The target is a signaling protein from Alphaproteobacteria.

Target sequence: MRTPALIILAAALLGGCFYAEDALVTRRTADFPVIEGAYTHTPYHPDGRAFDRPTWRGEIERNGWAYASNAEEFPHQDTRLRELLPGIYVGQKRSDEHFLFGLVWVYPDGLVTYHNPSCSDLSDAARQTYELEEEMEDGYCQIERWEVLSAVLQTYLAEHDGSPRLDGVYRPVD

Starting minibinder sequence: MKELVNALLDMIKDTGGDPDDLMQDPDFVRHVKNAIEYLLENPDEPVYRILMSRYARYFRTKAAQ

Predicted structure:
């Protein structure tokens, strides 16, 4: 449990509050939905309001086993995706010595939304079921196996009636 | 199968979409077919709610621009 304050800060900026020491989306298990091309990014406030205008524009491309952009400050630089349910992906992003996990939804026309669940967004019953221990009061949890992460994230979605908090949108530019 | 399609068509109408136009879009039809096939193989009420809510979010997000 080293530098939990740094992990929390990175999660708030770069992904959700579920993390692992090792990659749970490997090169062999990564998926590659079609989301390459020019995009704008609009973040959302915690209360569900969109920012007034996009905060980033750039070209998203596949780079090896991850998605990347040459444009500066791409928020999801080097993210790997693995399908959880049809059109719904786990996004894995490296942060220092850890990997952070969130949800990435890919739609038919290339629209992408992302959702950064916190461990504290789970019910007490769900945390007990999966033996999740919050390491700090702002609710992040370590998960070391894909099967557990998959089950936890599906439980999160079910507890939110399939409508998780929206944290941002990527829109293709025509 | 028909109940899933009808629920989707109702949701498209509720969000102001045109179901006839969308059902002619091969990318949209492929996504719908994939979801239906998954639900037939994995008949689970929470998964059904998750996948159907995905389409409502899609239409809401497109409308908001």
């Amino acid at each position: 449990m080293r530098t939990p304050a740094l992990i929390i800060l990175a999660a708030a900026l770069l992904g959700g509050c579920f993390y692992a020491e090792d990659a749970l989306v490997t090169r062999r298990t990564a998926d590659f939905p079609v989301i390459e091309g020019a995009y704008t990014h609009t973040p959302y406030h915690p209360d569900g309001r969109a920012f007034d205008r996009p905060t980033w524009r750039g070209e998203i491309e596949r780079n090896g086993w991850a998605y990347a952009s040459n444009a500066e400050e791409f928020p999801h630089q080097d993210t790997r995706l693995r399908e959880l349910l049809p059109g719904i992906y786990v996004g894995q992003k490296r942060s220092d010595e850890h990997f952070l996990f969130g949800l990435v939804w890919v739609y038919p026309d290339g629209l992408v939304t992302y959702h950064n669940p916190s461990c504290s967004d789970l019910s007490d019953a769900a945390r007990q079921t999966y033996e999740l221990e919050e390491e700090m009061e702002d609710g992040y949890c370590q998960i070391e196996r894909w099967e557990v992460l998959s089950a936890v994230l599906q439980t999160y979605l079910a507890e939110h009636d399939g409508s998780p908090r929206l944290d941002g949108v990527y829109r293709p530019v025509d | 199968m028909k109940e899933l399609v009808n629920a989707l068509l109702d949701m498209i109408k509720d969000t102001g979409g045109d179901p006839d136009d969308l059902m002619q879009d091969p990318d949209f039809v492929r996504h719908v077919k994939n979801a239906i096939e998954y639900l037939l193989e994995n008949p689970d009420e929470p998964v059904y709610r998750i996948l159907m809510s995905r389409y409502a979010r899609y239409f809401r997000t497109k409308a908001a621009q």

All structures and binding changes described here are computed predictions, and none is confirmed by measurement.

Could you help me understand how Y58F affects the binder's recognition of the target?

Predicted recognition suffers, so the starting design remains the current lead. Tyr58, on the binder's fourth helix, lies against target Tyr107, Pro108, Asp109 and Leu111 and hydrogen-bonds to Asp109. Phenylalanine lacks the hydroxyl, so losing that bond may be the cost here, but the variant cannot be placed reliably on the target.

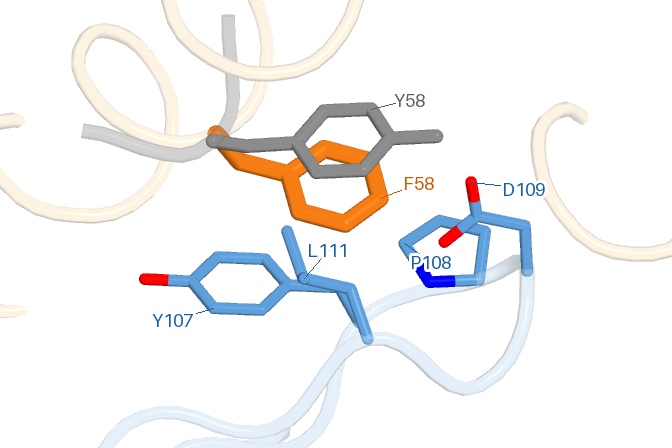
Y58F laid onto the earlier design's pose, with the old side chain gray, the new one orange, and target Tyr107, Pro108, Asp109 and Leu111 blue. Dashes in these pictures mark polar contacts in a single prediction; some don't hold up in repeat predictions, and the text doesn't count them.

I only have budget for designs expected to improve binding. Does T61W qualify?

It qualifies: predicted binding goes up, and this design becomes the current lead. Binder Thr61, on the fourth helix, meets target Leu111 and Val169. Tryptophan keeps these partners and reaches target Arg171, probably covering the largely nonpolar patch more fully. Elsewhere, binder Asp27 and Val47 gain contact with target Pro108 and Leu85 respectively, and binder Ser53 gains a hydrogen bond to target Ser163. Binder Arg57 leaves target Trp105 and His115, and binder Tyr58 leaves Leu111.

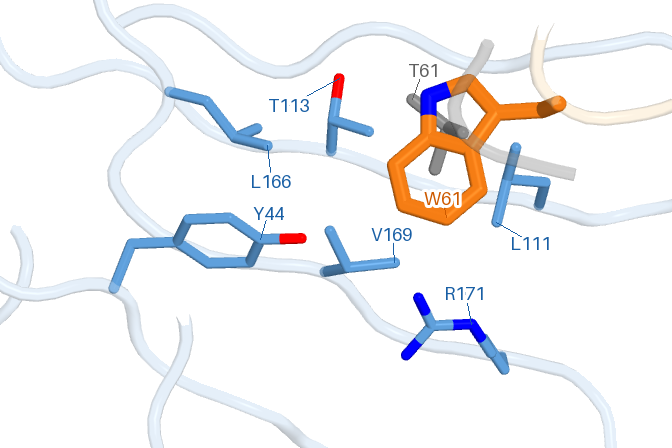
T61W with target Tyr44, Leu111, Thr113, Leu166, Val169 and Arg171.

What is the verdict on A35V: tighter, looser, or the same binding?

Looser, by prediction, so alanine stays. Position 35, on the binder's third helix, only grazes target Pro86 with either side chain, and the substitution costs binder Asp27 its contact with target Pro108. The extra bulk may shift this helix without adding useful contact.

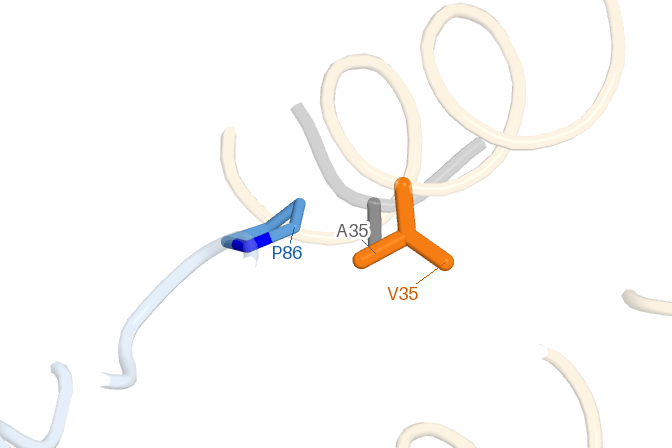
A35V beside target Pro86.

How does W61A affect recognition of the target?

Predicted recognition suffers greatly, and the current lead keeps Trp61. Alanine removes the ring that rests on target Leu111, Val169 and Arg171, and no dependable bound arrangement emerges. Together with the threonine comparison, this suggests that the patch needs a large side chain to cover it.

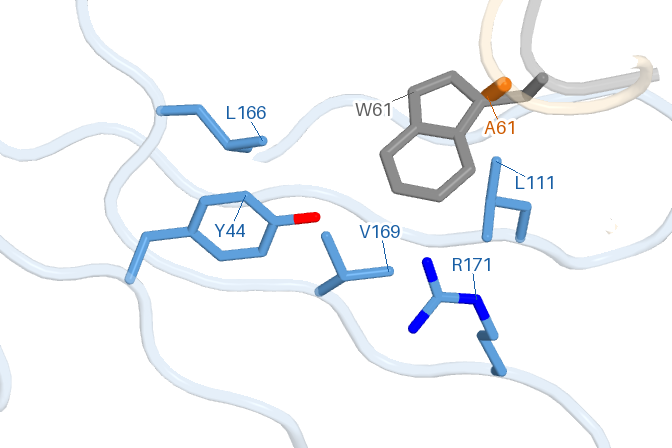
W61A with target Tyr44, Leu111, Leu166, Val169 and Arg171.

If I can pay only for improvements, does A35L qualify?

It doesn't; predicted binding goes down, and the substitution is dropped. Leucine loses even alanine's light touch on target Pro86. Binder Leu51 gains contact with target Leu85, but binder Asp27 leaves target Pro108, and binder Ser53 and Arg57 lose their hydrogen bonds to the target backbone at Gly162 and Pro164. As with valine, added bulk seems to disturb how the binder sits.

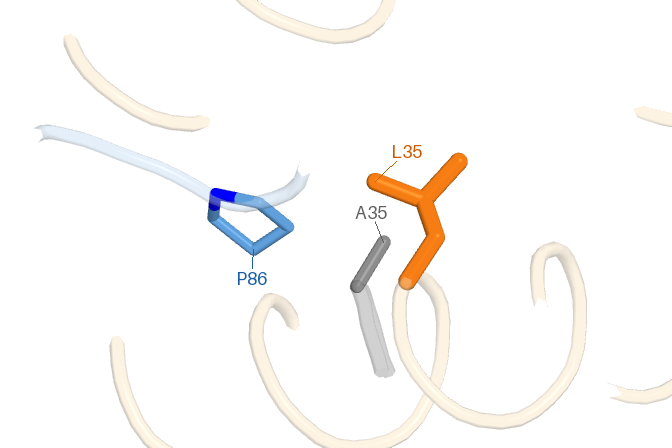
A35L beside target Pro86.

Does Y58V make binding tighter, looser, or the same?

Much looser in the prediction, so Tyr58 stays. In the current lead its ring lies along target Tyr107, Pro108 and Asp109, whereas the valine design has no trustworthy placement. A short, branched side chain probably cannot span that surface, and valine is also less suited to a helix.

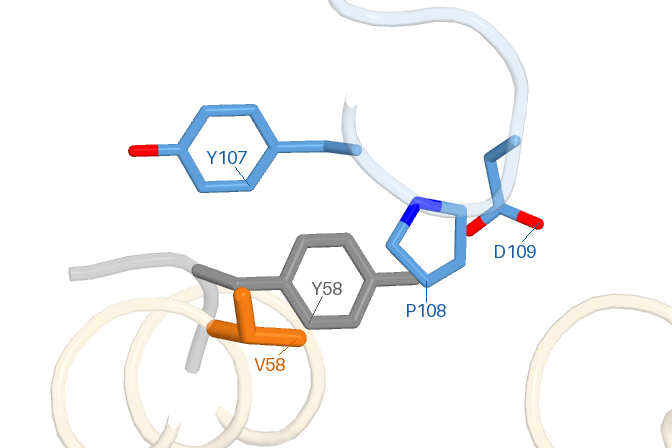
Y58V with target Tyr107, Pro108 and Asp109.

Could you explain what H31S does to recognition?

Predicted recognition improves, and H31S joins T61W in the current lead. His31, on the binder's third helix, presses against target Tyr107 and Pro108, while serine only brushes Pro108. Binder Ser53 also loses a hydrogen bond to the backbone of target Asp161. These losses do not explain the gain, though a smaller residue might relieve crowding.

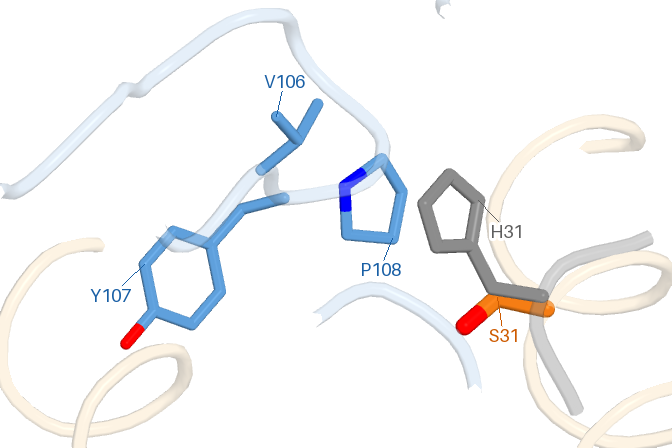
H31S with target Val106, Tyr107 and Pro108.

My budget covers only gains in predicted binding. Does V47M make the cut?

It doesn't; computed binding falls, so valine is retained. Val47, early in the binder's fourth helix, contacts target Leu85. Methionine keeps that contact and extends to target Gln154. Confining a flexible side chain beside a polar residue may cost more than the added contact returns.

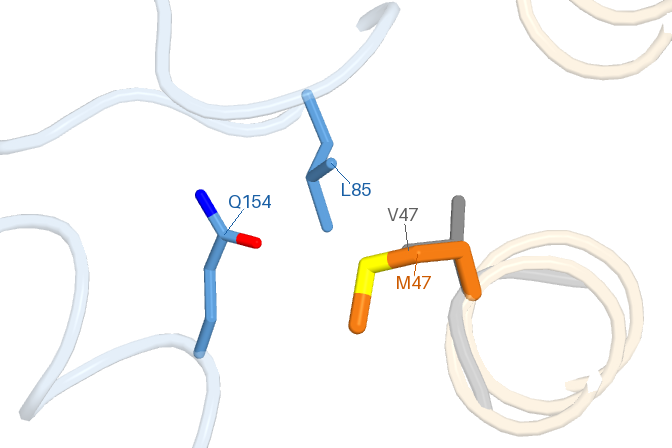
V47M with target Leu85 and Gln154.

What is your call on R54L: tighter, looser, or the same?

Far looser, as modelled, and Arg54 stays. From the middle of the binder's fourth helix, arginine lies against target Gly87, Ile88, Trp105 and Tyr107 and hydrogen-bonds to the backbone of Val106. The leucine design cannot be positioned with confidence. Leucine has neither arginine's reach nor its side-chain hydrogen-bond donors, and both probably matter here.

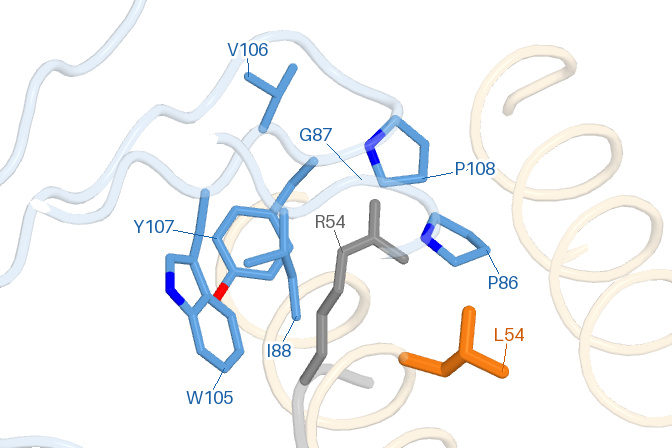
R54L laid onto the earlier design's pose, with target residues including Gly87, Ile88, Trp105, Val106 and Tyr107.

What effect does L51F have on how well the binder recognises the target?

Predicted recognition looks essentially the same, so the current lead is unchanged. At this fourth-helix position, leucine and phenylalanine both rest against target Pro86. The proline ring appears to accept either nonpolar partner, and the larger one finds nothing further to contact.

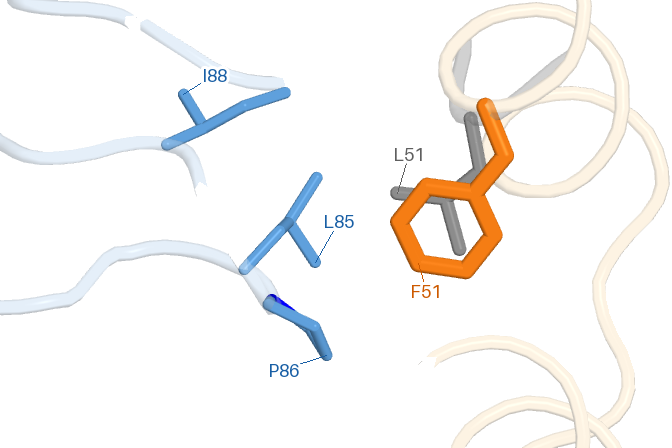
L51F with target Leu85, Pro86 and Ile88.

Would V47I qualify for a budget reserved for improvements?

It wouldn't; predicted binding is flat, and Val47 stays. Isoleucine meets target Leu85 just as valine does, consistent with their similar branched, nonpolar shapes. Binder Trp61 picks up contact with target Leu166, but with no evident overall benefit.

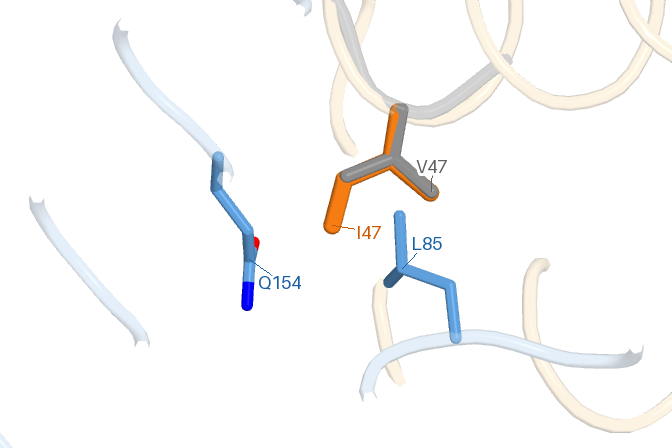
V47I with target Leu85 and Gln154.

Is binding tighter, looser, or the same with R57A?

Tighter, by prediction, so R57A is carried forward with H31S and T61W. Arg57, on the binder's fourth helix, leans on target Tyr107, which alanine scarcely reaches. One helical turn away, however, binder Trp61 gains contact with target Tyr107, Thr113 and Leu166. Removing the long arginine plausibly lets the tryptophan settle more fully against the target.

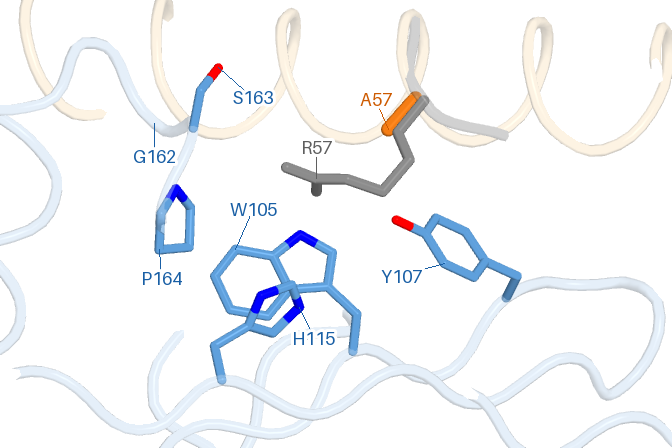
R57A with target Trp105, Tyr107, His115, Gly162, Ser163 and Pro164.

Can you walk me through the effect of Y58H on recognition?

Predicted recognition suffers badly, and the current lead keeps tyrosine. Histidine still meets target Tyr107 but gives up Pro108 and Asp109, and binder Asp27 also loses Pro108. The smaller, more polar ring seems unable to cover this target loop as tyrosine does.

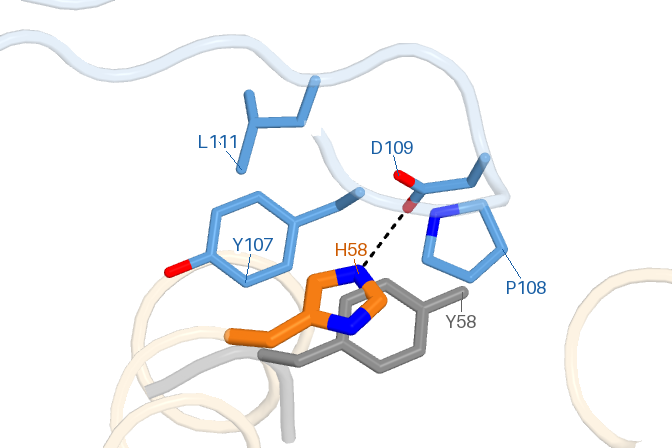
Y58H with target Tyr107, Pro108, Asp109 and Leu111.

I can fund only improvements. Does Y58F qualify when made in the current lead?

It doesn't; predicted binding is flat, so Tyr58 is kept. Phenylalanine preserves the contacts with target Tyr107, Pro108 and Asp109, although binder Phe28 loses touch with Pro108. The same substitution is harmful in the starting design, where tyrosine hydrogen-bonds to Asp109. That bond is not seen in the current lead, which may be why the ring alone now suffices.

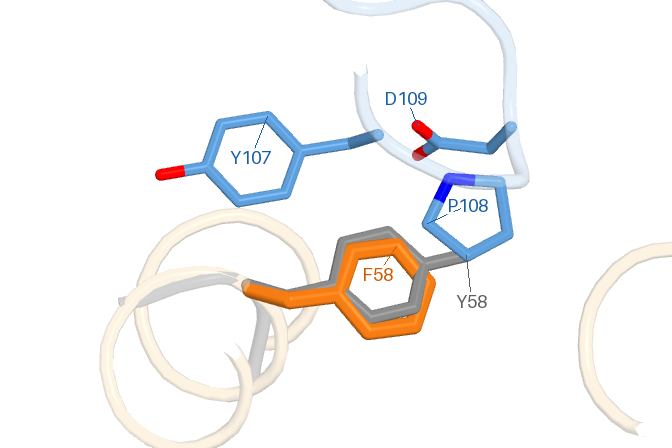
Y58F with target Tyr107, Pro108 and Asp109.

How would you judge S53Y: tighter, looser, or the same?

Binding is predicted to be much looser, so serine stays. Ser53, on the binder's fourth helix, sits close against target Gly162 and hydrogen-bonds to its backbone and to target Ser163. The tyrosine design yields no reliable complex. Its ring is probably too bulky for this close approach and would carry the hydroxyl beyond serine's partners.

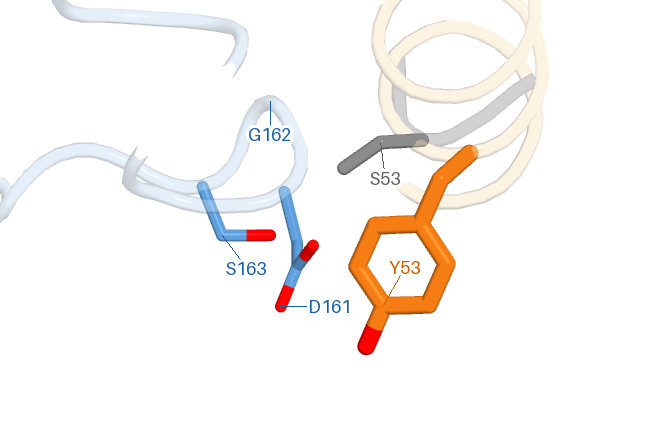
S53Y laid onto the earlier design's pose, with target Asp161, Gly162 and Ser163.

What happens to recognition with L51H?

It suffers severely in the prediction, and Leu51 remains. Leucine covers target Pro86, while the histidine design's placement is uncertain. Since phenylalanine is tolerated here, histidine's polarity is a likelier problem than its ring.

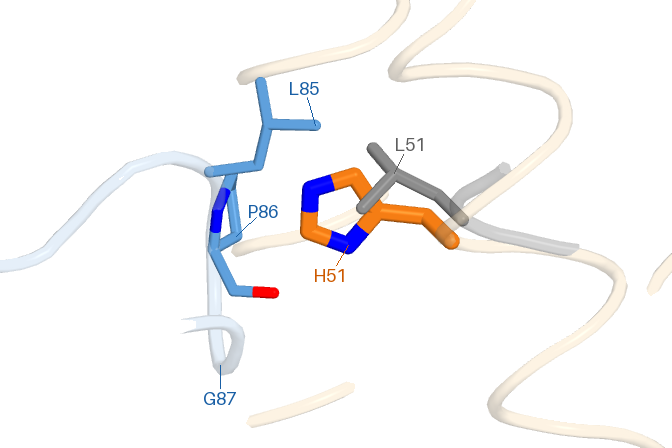
L51H laid onto the earlier design's pose, with target Leu85, Pro86 and Gly87.

With money only for better predicted binders, should I include P46I?

No; computed binding is flat, and proline is retained. Pro46, at the beginning of the binder's fourth helix, just skims target Ala158. Isoleucine makes fuller contact with it, but this small patch at the edge of the interface seems to offer little.

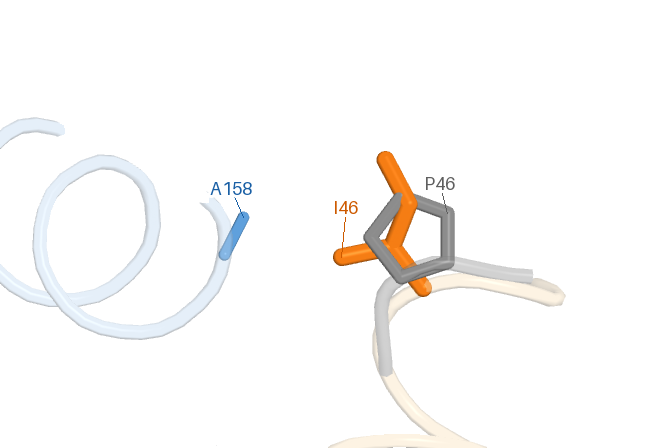
P46I beside target Ala158.

Where does I50L leave binding: tighter, looser, or the same?

Far looser, by prediction, so Ile50 stays. On the binder's fourth helix, isoleucine fits against target Leu85, Leu157 and Gly162. Leucine keeps these and adds target Ile88 and Trp105, so the contacts alone do not explain the drop. The site may be sensitive to where the side chain branches.

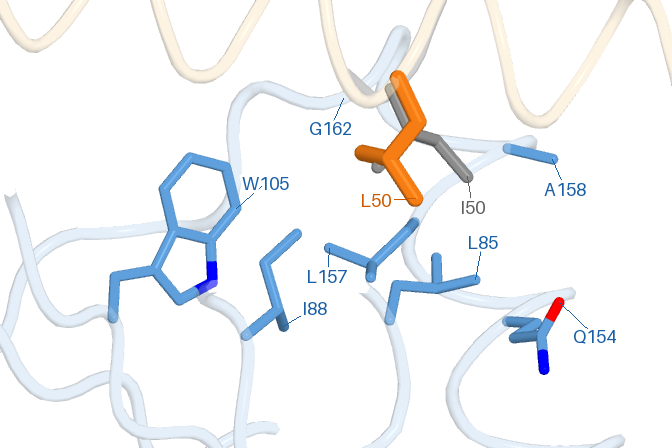
I50L with target residues including Leu85, Ile88, Trp105, Leu157 and Gly162.

Could you help me understand the effect of Y58R on recognition?

Predicted recognition suffers greatly, and the substitution is not kept. Tyrosine lies across target Tyr107, Pro108 and Asp109, but the arginine design finds no convincing bound position. Although arginine could in principle pair with Asp109, a flexible, charged chain seems a poor replacement for a broad aromatic ring.

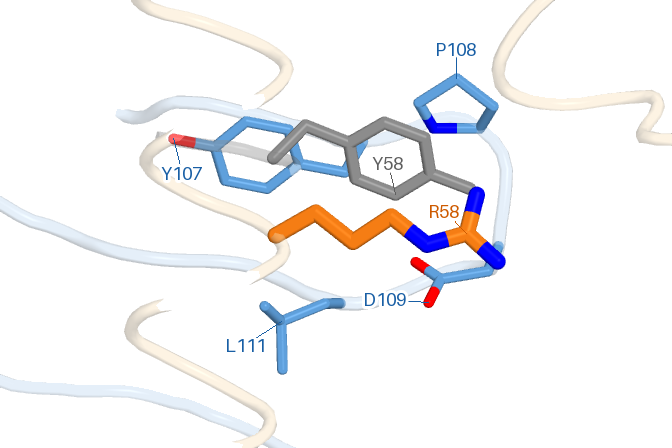
Y58R laid onto the earlier design's pose, with target Tyr107, Pro108, Asp109 and Leu111.

Which design comes out best overall?

It is H31S+R57A+T61W, which is predicted to bind far better than the starting design and has a confidently modelled interface.

Its sequence is: MKELVNALLDMIKDTGGDPDDLMQDPDFVRSVKNAIEYLLENPDEPVYRILMSRYAAYFRWKAAQ

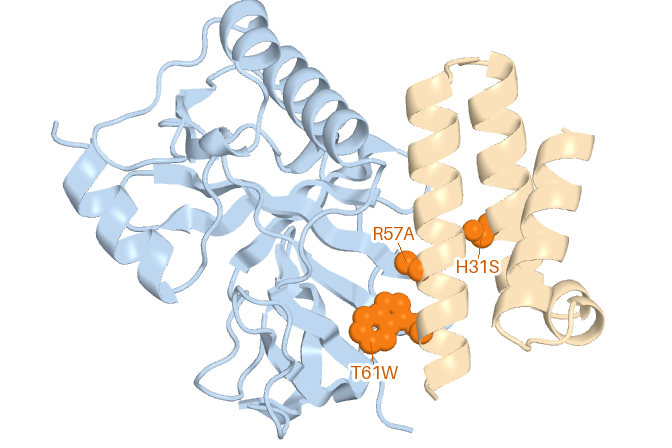
The whole final complex, with the target pale blue, the binder pale orange, and the substituted side chains Ser31, Ala57 and Trp61 as orange spheres.

What does this target want from a binder?

The predictions favor an interface carried mainly by the binder's fourth helix. They call for isoleucine at 50 against target Leu85, Leu157 and Gly162, and a small hydrogen-bonding serine at 53 beside target Gly162 and Ser163. Arginine at 54 reaches along target Trp105 and Tyr107 to the backbone of Val106. Position 58 needs a broad aromatic ring over target Tyr107 to Asp109, with tyrosine the safer choice because phenylalanine matches it in only one of the backgrounds tried. Tryptophan at 61 covers the patch around target Leu111, Leu166 and Val169.

Around this core, the predictions favor small binder residues: serine at 31 and alanine at 35 and 57. Valine or isoleucine at 47 suits target Leu85, leucine or phenylalanine at 51 suits target Pro86, and position 46 accepts proline or isoleucine. Binder Asp27, Phe28 and Tyr38 add contacts from the third helix, though no substitution tests them.

The predictions argue against added bulk at 35 or 53, methionine at 47, leucine at 50 or 54, histidine at 51, valine, histidine or arginine at 58, and a small side chain at 61. Touching more of the target does not by itself improve predicted binding, and trimming a side chain beside a key contact can help.